User: The target is a phage gp6-like head-tail connector protein from an uncultured archaeon, and the binder is a nanobody.

Target sequence: MATIFNTPQDVERAIAVIEWSRQYMEMNQAHISKIEYVQASLLLLRRAAGTTADLPEDRAQLVASTLKNCIKFHDLNSAEPIDPAWVSSLPALQGVRADWF

Starting nanobody: QVQLQESGGGLVAAGGSLRLSCAASGNNRGVVFIGWYRQAPGKERELVASINRRDITNYADSVKGRFTISRDNAKNTVYLAMASLKPEDTAVYYCAAFSLPSVRAPPSERKPYLYWGQGTQVTVSS

Computed backbone of the complex, before any changes:
């Protein structure tokens, strides 16, 4: 089991960021090959809503990779950047490669 | 509130070229991309090309290498340059702006919205 988030609010915020990217990708028909990872991560996080989302290592890696790539995607496509202080506070994102975009 | 006005459609012979224009007005703060969609008679509306805030483009496979989307920010206008036109490209072409709300908004306020222009007809004769 891996500790992904500090608070349940971090889980809710991660869901919002990943869902934002899903809506963009689906409407734009962009990065379709990534949709399955995005949907799998949303499923895992929604099941863990109200918790800090402690997950098996392989699922924690999927969620961390998805989130970090979606943060990058959001910042490339939105006028409102994701708060860097929040991103820096998440242990699951340390050392994660964000090379989808 | 985003208003979109297309222009540049018309009749053109197969192999010919056209350039469509989409003039945008109003508040585009939440707009994340502008795209061209088309609808042929009896078919569903499909995405043809899009351009985001960073000028990253995306194209339908059927138009790759023939169509080019671009933007002139000074004129608040998006263009679709269409070359090597085929009869299969005959359709009404719509400009659309896709808006995504802030990730900080409450879930009840996170509805995406797609703003549409009125459309411009492109007819490619054989």

Where does it sit?

Expert: On the target's helical W20, Q23, Y24 and M27, the adjoining loop at N28, and a second stretch from L76 to E80. Numbering runs sequentially along each chain, without an antibody scheme. All structures and binding effects here are computed, not measured.

User: Each round mutates the parent, the best nanobody so far. Round one is S50R, F98G, S102G and R104S. In CDR2, S50 hydrogen-bonds to target N28. In CDR3, F98 touches target Q23 and M27, while S102 and R104 engage target E80. Estimate whether this improves, impairs or maintains binding.

Expert: Likely maintains, by prediction, so the parent stays. The nanobody repositions: G98 loses contact, while R50, G102 and S104 hydrogen-bond to target N77, S78 and E80 respectively. These bonds may offset the lost packing.

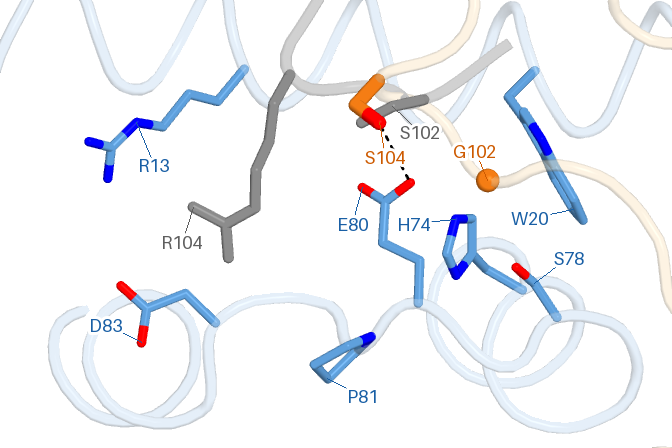
R104S and S102G near target S78 and E80, with old side chains gray, new ones orange and target residues blue. Dashes in these pictures mark polar contacts in a single prediction; only those that persist from model to model count as bonds in the text.

User: Are S50D, F98W, L100S and V103I harmful or helpful? In CDR3, L100 rests against target W20, Q23 and Y24, and V103 against A16, V17 and W20.

Expert: Very harmful, the prediction says. The pose moves, and although W98 reaches more of the target's helix, S100 keeps only a hydrogen bond to W20. Losing leucine's nonpolar cover may contribute.

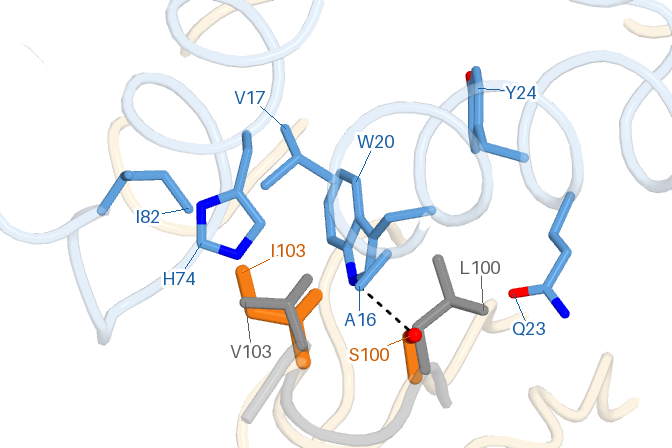
V103I and L100S near target W20 and Y24.

User: Do V32A, F33Y, F98L and S102G confer improved recognition? In CDR1, V32 touches target W20 and Y24, and F33 touches Y24, M27 and N28.

Expert: No, predicted recognition worsens. Y33 adds hydrogen bonds to the target's backbone, but A32 loses target W20, L98 loses Q23 and G102 loses E80. The losses may outweigh the gains.

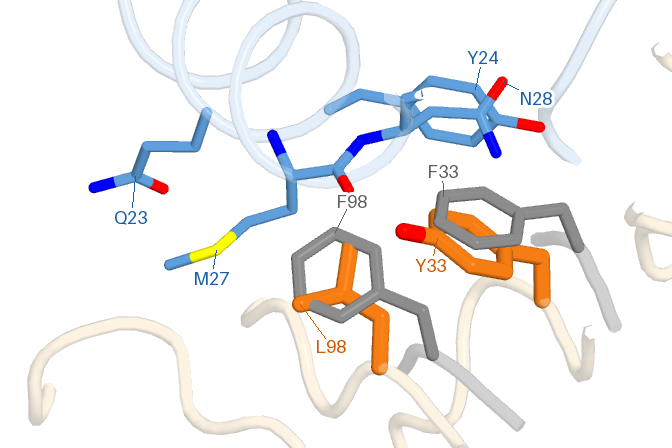
F33Y and F98L near target Y24, M27 and N28.

User: Estimate the effect of R54Y, in CDR2, where the arginine lies against target L76.

Expert: Predicted binding improves, making this the parent. Y54 spans target L76, N77 and S78 and hydrogen-bonds to the S78 backbone, while neighboring binder residues N52 and R53 gain contacts. The flat ring probably suits this stretch better than a flexible, charged chain.

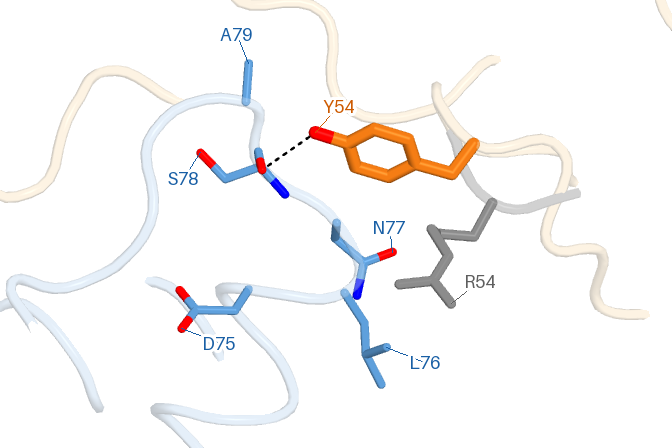
R54Y beside target L76, N77 and S78.

User: Do F33M, R53W, Y54S and R104V hurt or help? R53 lines target N77 through A79, Y54 covers L76 through S78, and R104 forms a salt bridge with E80.

Expert: They are predicted to hurt badly. W53 keeps arginine's partners, but M33 holds only target N28, S54 has just a bond to the L76 backbone, and the salt bridge disappears. Removing two rings plausibly costs too much packing.

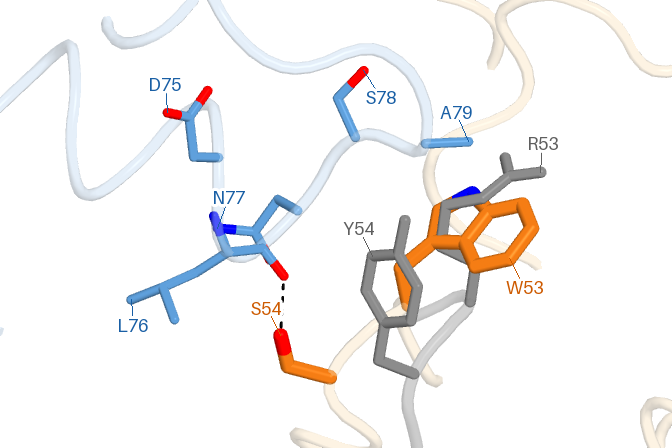
R53W and Y54S along target L76 to A79.

User: Do L100Y and P112E improve recognition? Both CDR3 residues touch target Q23, and L100 also meets W20 and Y24.

Expert: No, modelled recognition is far worse. In a shifted pose, Y100 lies against target S78 and E80, and E112 has no lasting contact. Tyrosine may be too large for leucine's place.

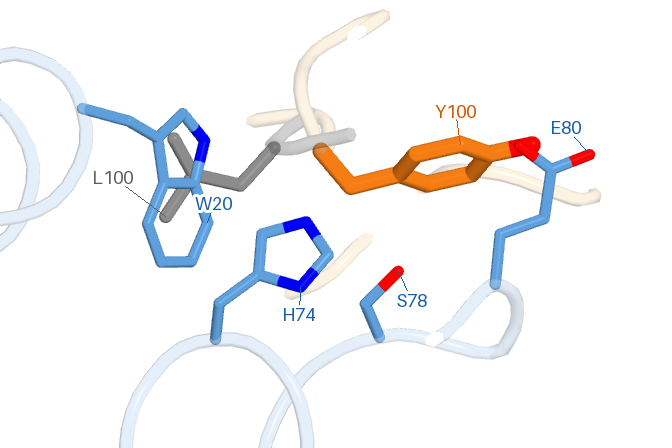
L100Y near target W20, S78 and E80, with the old binder laid onto the new pose.

User: Estimate what S99D and V103P do in CDR3. S99 has no stable target contact, and V103 now touches target A16 and W20.

Expert: Binding is expected to improve, and both are carried forward. P103 nestles against target A16, V17, W20 and H74, while D99 stays off the target. Proline may fill this patch and stiffen the loop, though aspartate could help indirectly.

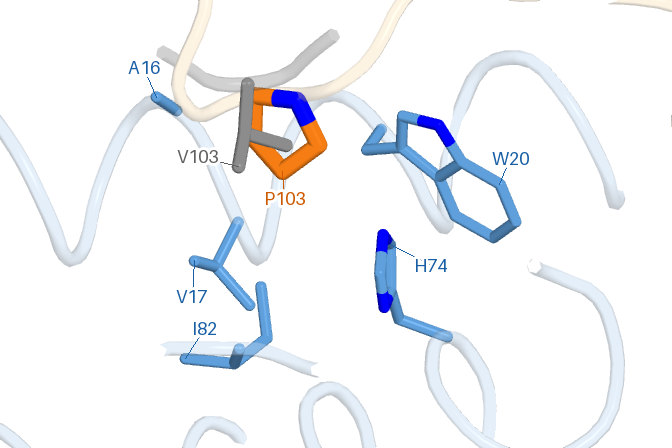
V103P among target A16, V17, W20 and H74.

User: Are F98Y and L114K harmful or helpful? Both CDR3 residues lean on target M27, and F98 also on Q23.

Expert: Strongly harmful, as modelled. Y98 retains only target M27, and K114 loses hold. Methionine's greasy side chain probably disfavors the added polarity.

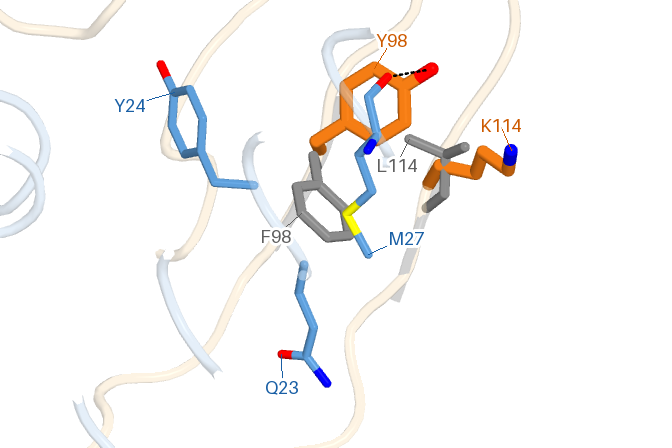
F98Y and L114K near target Q23 and M27.

User: Do F98L and R104G improve recognition? F98 touches target Q23 and M27, while R104 pairs with E80 and bonds to the P81 backbone.

Expert: No, computed recognition declines. L98 misses target Q23, G104 lets go, and binder L114 slips off M27. Thinner packing or glycine's flexibility could be responsible.

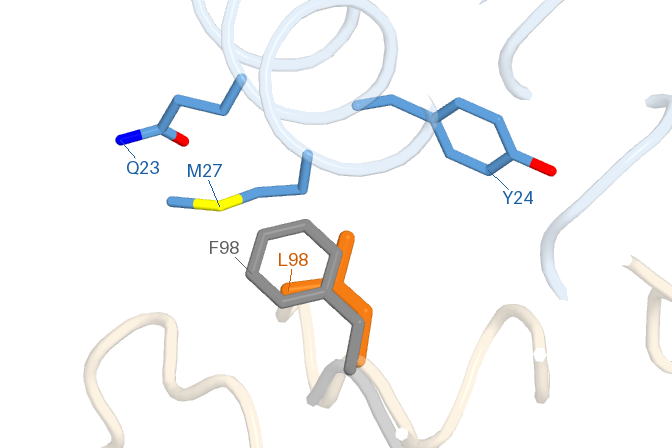
F98L near target Q23 and M27.

User: Estimate the effect of R110P and L114F in CDR3. R110 only grazes target A16, and L114 touches M27.

Expert: Predicted binding is impaired. P110 gains target E19, W20 and Q23, and F114 keeps M27, but binder P103 loses H74. The contacts don't clearly explain the decline.

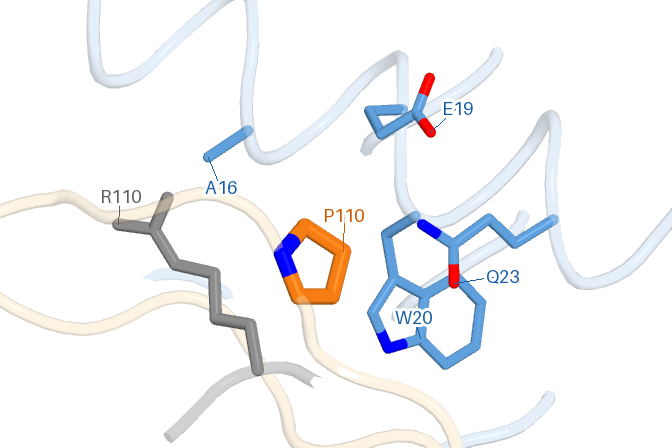
R110P near target E19, W20 and Q23.

User: Are V32A and L100F harmful or helpful? Both original residues press on target W20 and Y24.

Expert: Very harmful, apparently: the prediction finds no reliable binding arrangement. Shrinking one side chain while enlarging the other may spoil the fit around those rings.

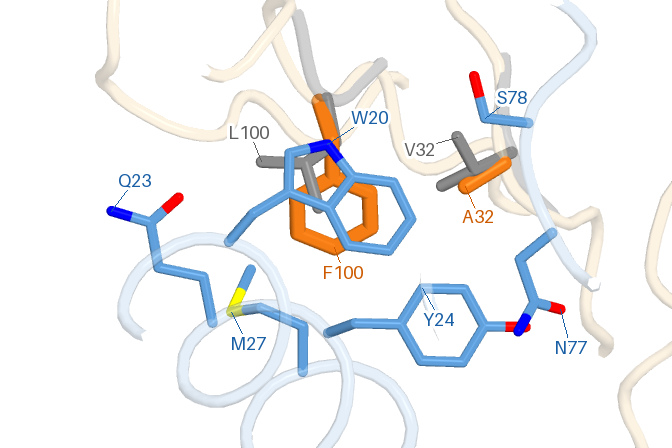
L100F and V32A near target W20 and Y24.

User: Do N52S and L100I confer better recognition? In CDR2, N52 hydrogen-bonds to target N77 and the L76 backbone, while L100 contacts W20, Q23 and Y24.

Expert: No, predicted recognition falls sharply. S52 loses both bonds, and I100 loses target Q23. Serine is probably too short, and isoleucine's different branching may fit less well.

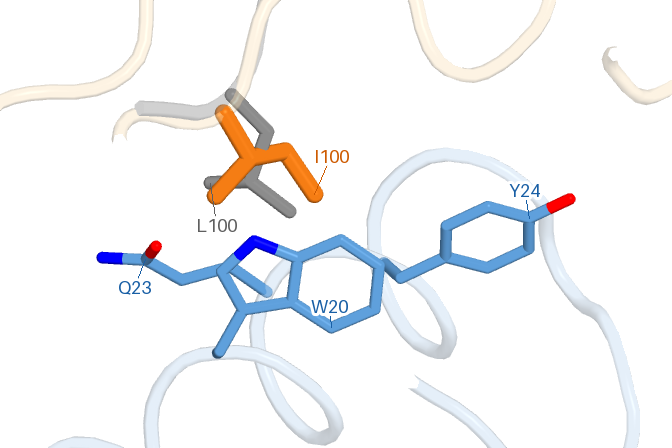
L100I near target W20, Q23 and Y24.

User: Estimate the effect of R53Y and N58F in CDR2. R53 lines target N77 through A79, and N58 hydrogen-bonds to target N28.

Expert: Predicted binding is greatly impaired, with no dependable placement on the target. Either new ring might crowd the interface, but there are no contacts to tell.

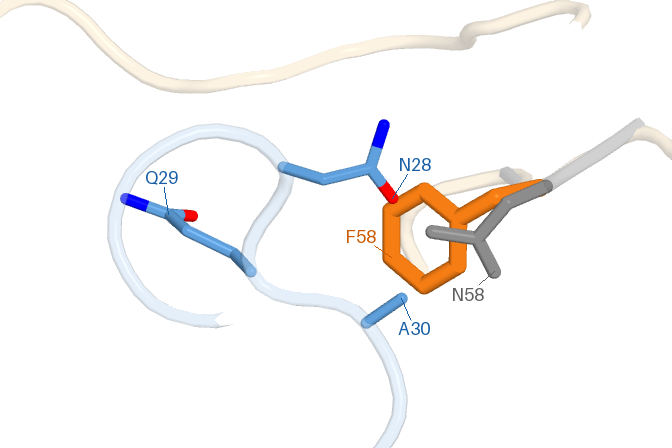
N58F near target N28 to A30, with the variant laid onto the earlier design's pose.

User: Is F33M alone harmful or helpful? The ring touches target Y24, M27 and N28.

Expert: Very harmful, according to the prediction. M33 keeps target M27 and N28 but loses Y24, suggesting that aromatic packing against this tyrosine matters.

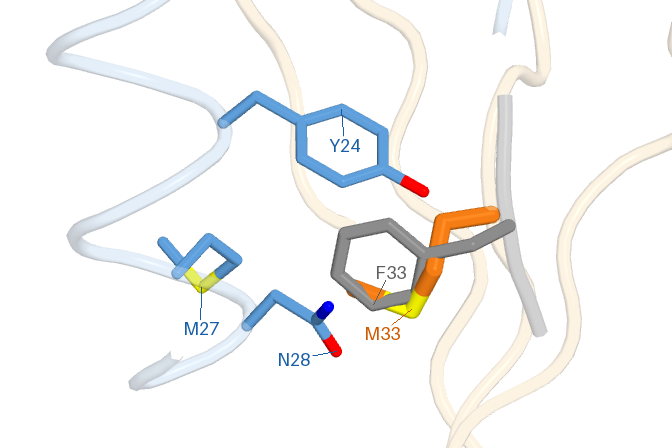
F33M beside target Y24, M27 and N28.

User: Do Y54R and F98L improve recognition? Y54 covers target L76 through S78, and F98 touches Q23 and M27.

Expert: No, modelled recognition drops steeply. R54 bonds to the target's backbone at D75 and S78 but lacks the ring's packing, and L98 again loses Q23. This fits round four's preference for tyrosine, though both mutations may contribute.

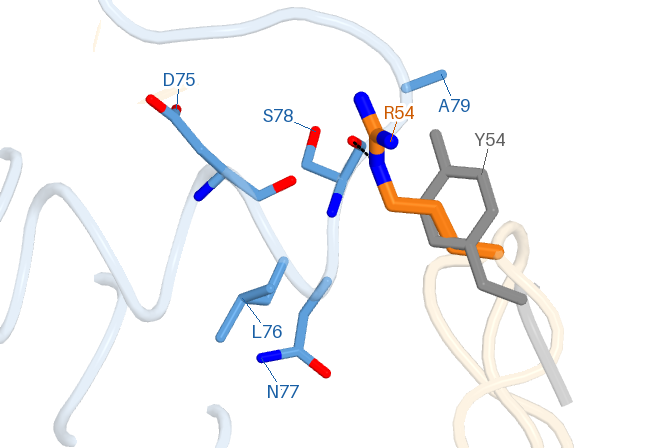
Y54R along target D75 to S78.

User: Estimate the effect of S50D alone, where serine hydrogen-bonds to target N28.

Expert: Binding is predicted to suffer greatly, and no convincing complex emerges. Burying a negative charge here may be costly. Arginine was tolerated in round one, but with other mutations and a different pose.

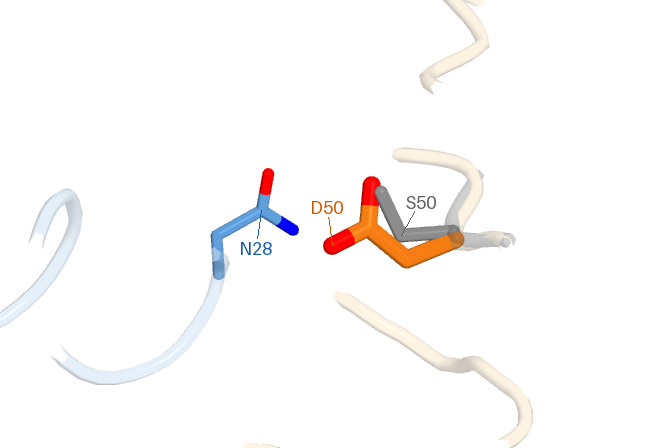
S50D near target N28, with the variant laid onto the earlier design's pose.

User: Are N28L, R29F, N58S and R104S harmful or helpful? The nanobody's own N28 and R29, in CDR1, make no consistent target contact. N58 bonds to target N28, and R104 to E80 and P81.

Expert: Helpful, the prediction says, and all four are kept. F29 reaches target A79, S58 merely brushes A30 and H31, and L28 and S104 stay off the target. The new nonpolar contact may help, though no mutation can be credited alone. The salt bridge appears dispensable here.

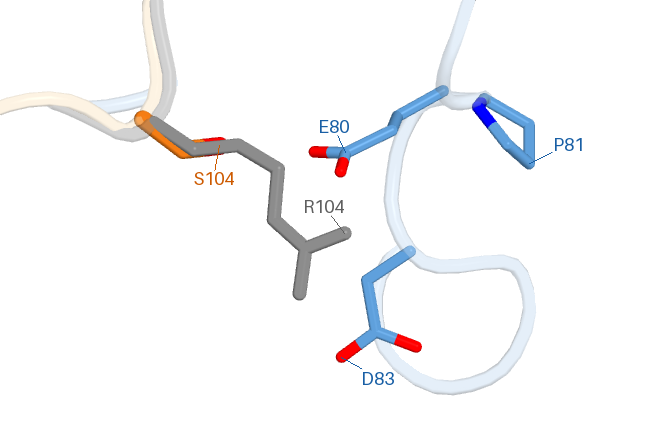
R104S near target E80, P81 and D83.

User: Which design is best overall?

Expert: The one from round seventeen, carrying N28L, R29F, R54Y, N58S, S99D, V103P and R104S. It is predicted to bind far better than the start, with a confidently modelled interface.

Final nanobody: QVQLQESGGGLVAAGGSLRLSCAASGNLFGVVFIGWYRQAPGKERELVASINRYDITSYADSVKGRFTISRDNAKNTVYLAMASLKPEDTAVYYCAAFDLPSPSAPPSERKPYLYWGQGTQVTVSS

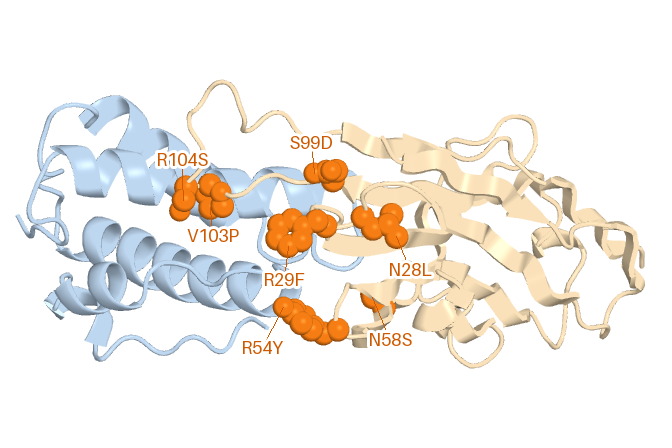
The final complex, with the target pale blue, the binder pale orange and side chains that differ from the start as orange spheres.

User: What does this target want from a binder?

Expert: The predictions favor close nonpolar packing on the target's W20, Y24 and M27, supplied by binder V32, F33, F98, L100 and L114, with P103 beside target A16, V17 and H74. Along target L76 to A79, they favor tyrosine at binder position 54, supported by N52's hydrogen bonds and R53's packing, and perhaps F29. Small, neutral S50 suits target N28.

The clearest things to avoid are methionine at binder position 33 and aspartate at 50, each tested alone. Replacing L100 or putting lysine at 114 also fares poorly, though only tested in combinations. Extra contacts alone don't guarantee better predicted binding, and a salt bridge to target E80 seems optional.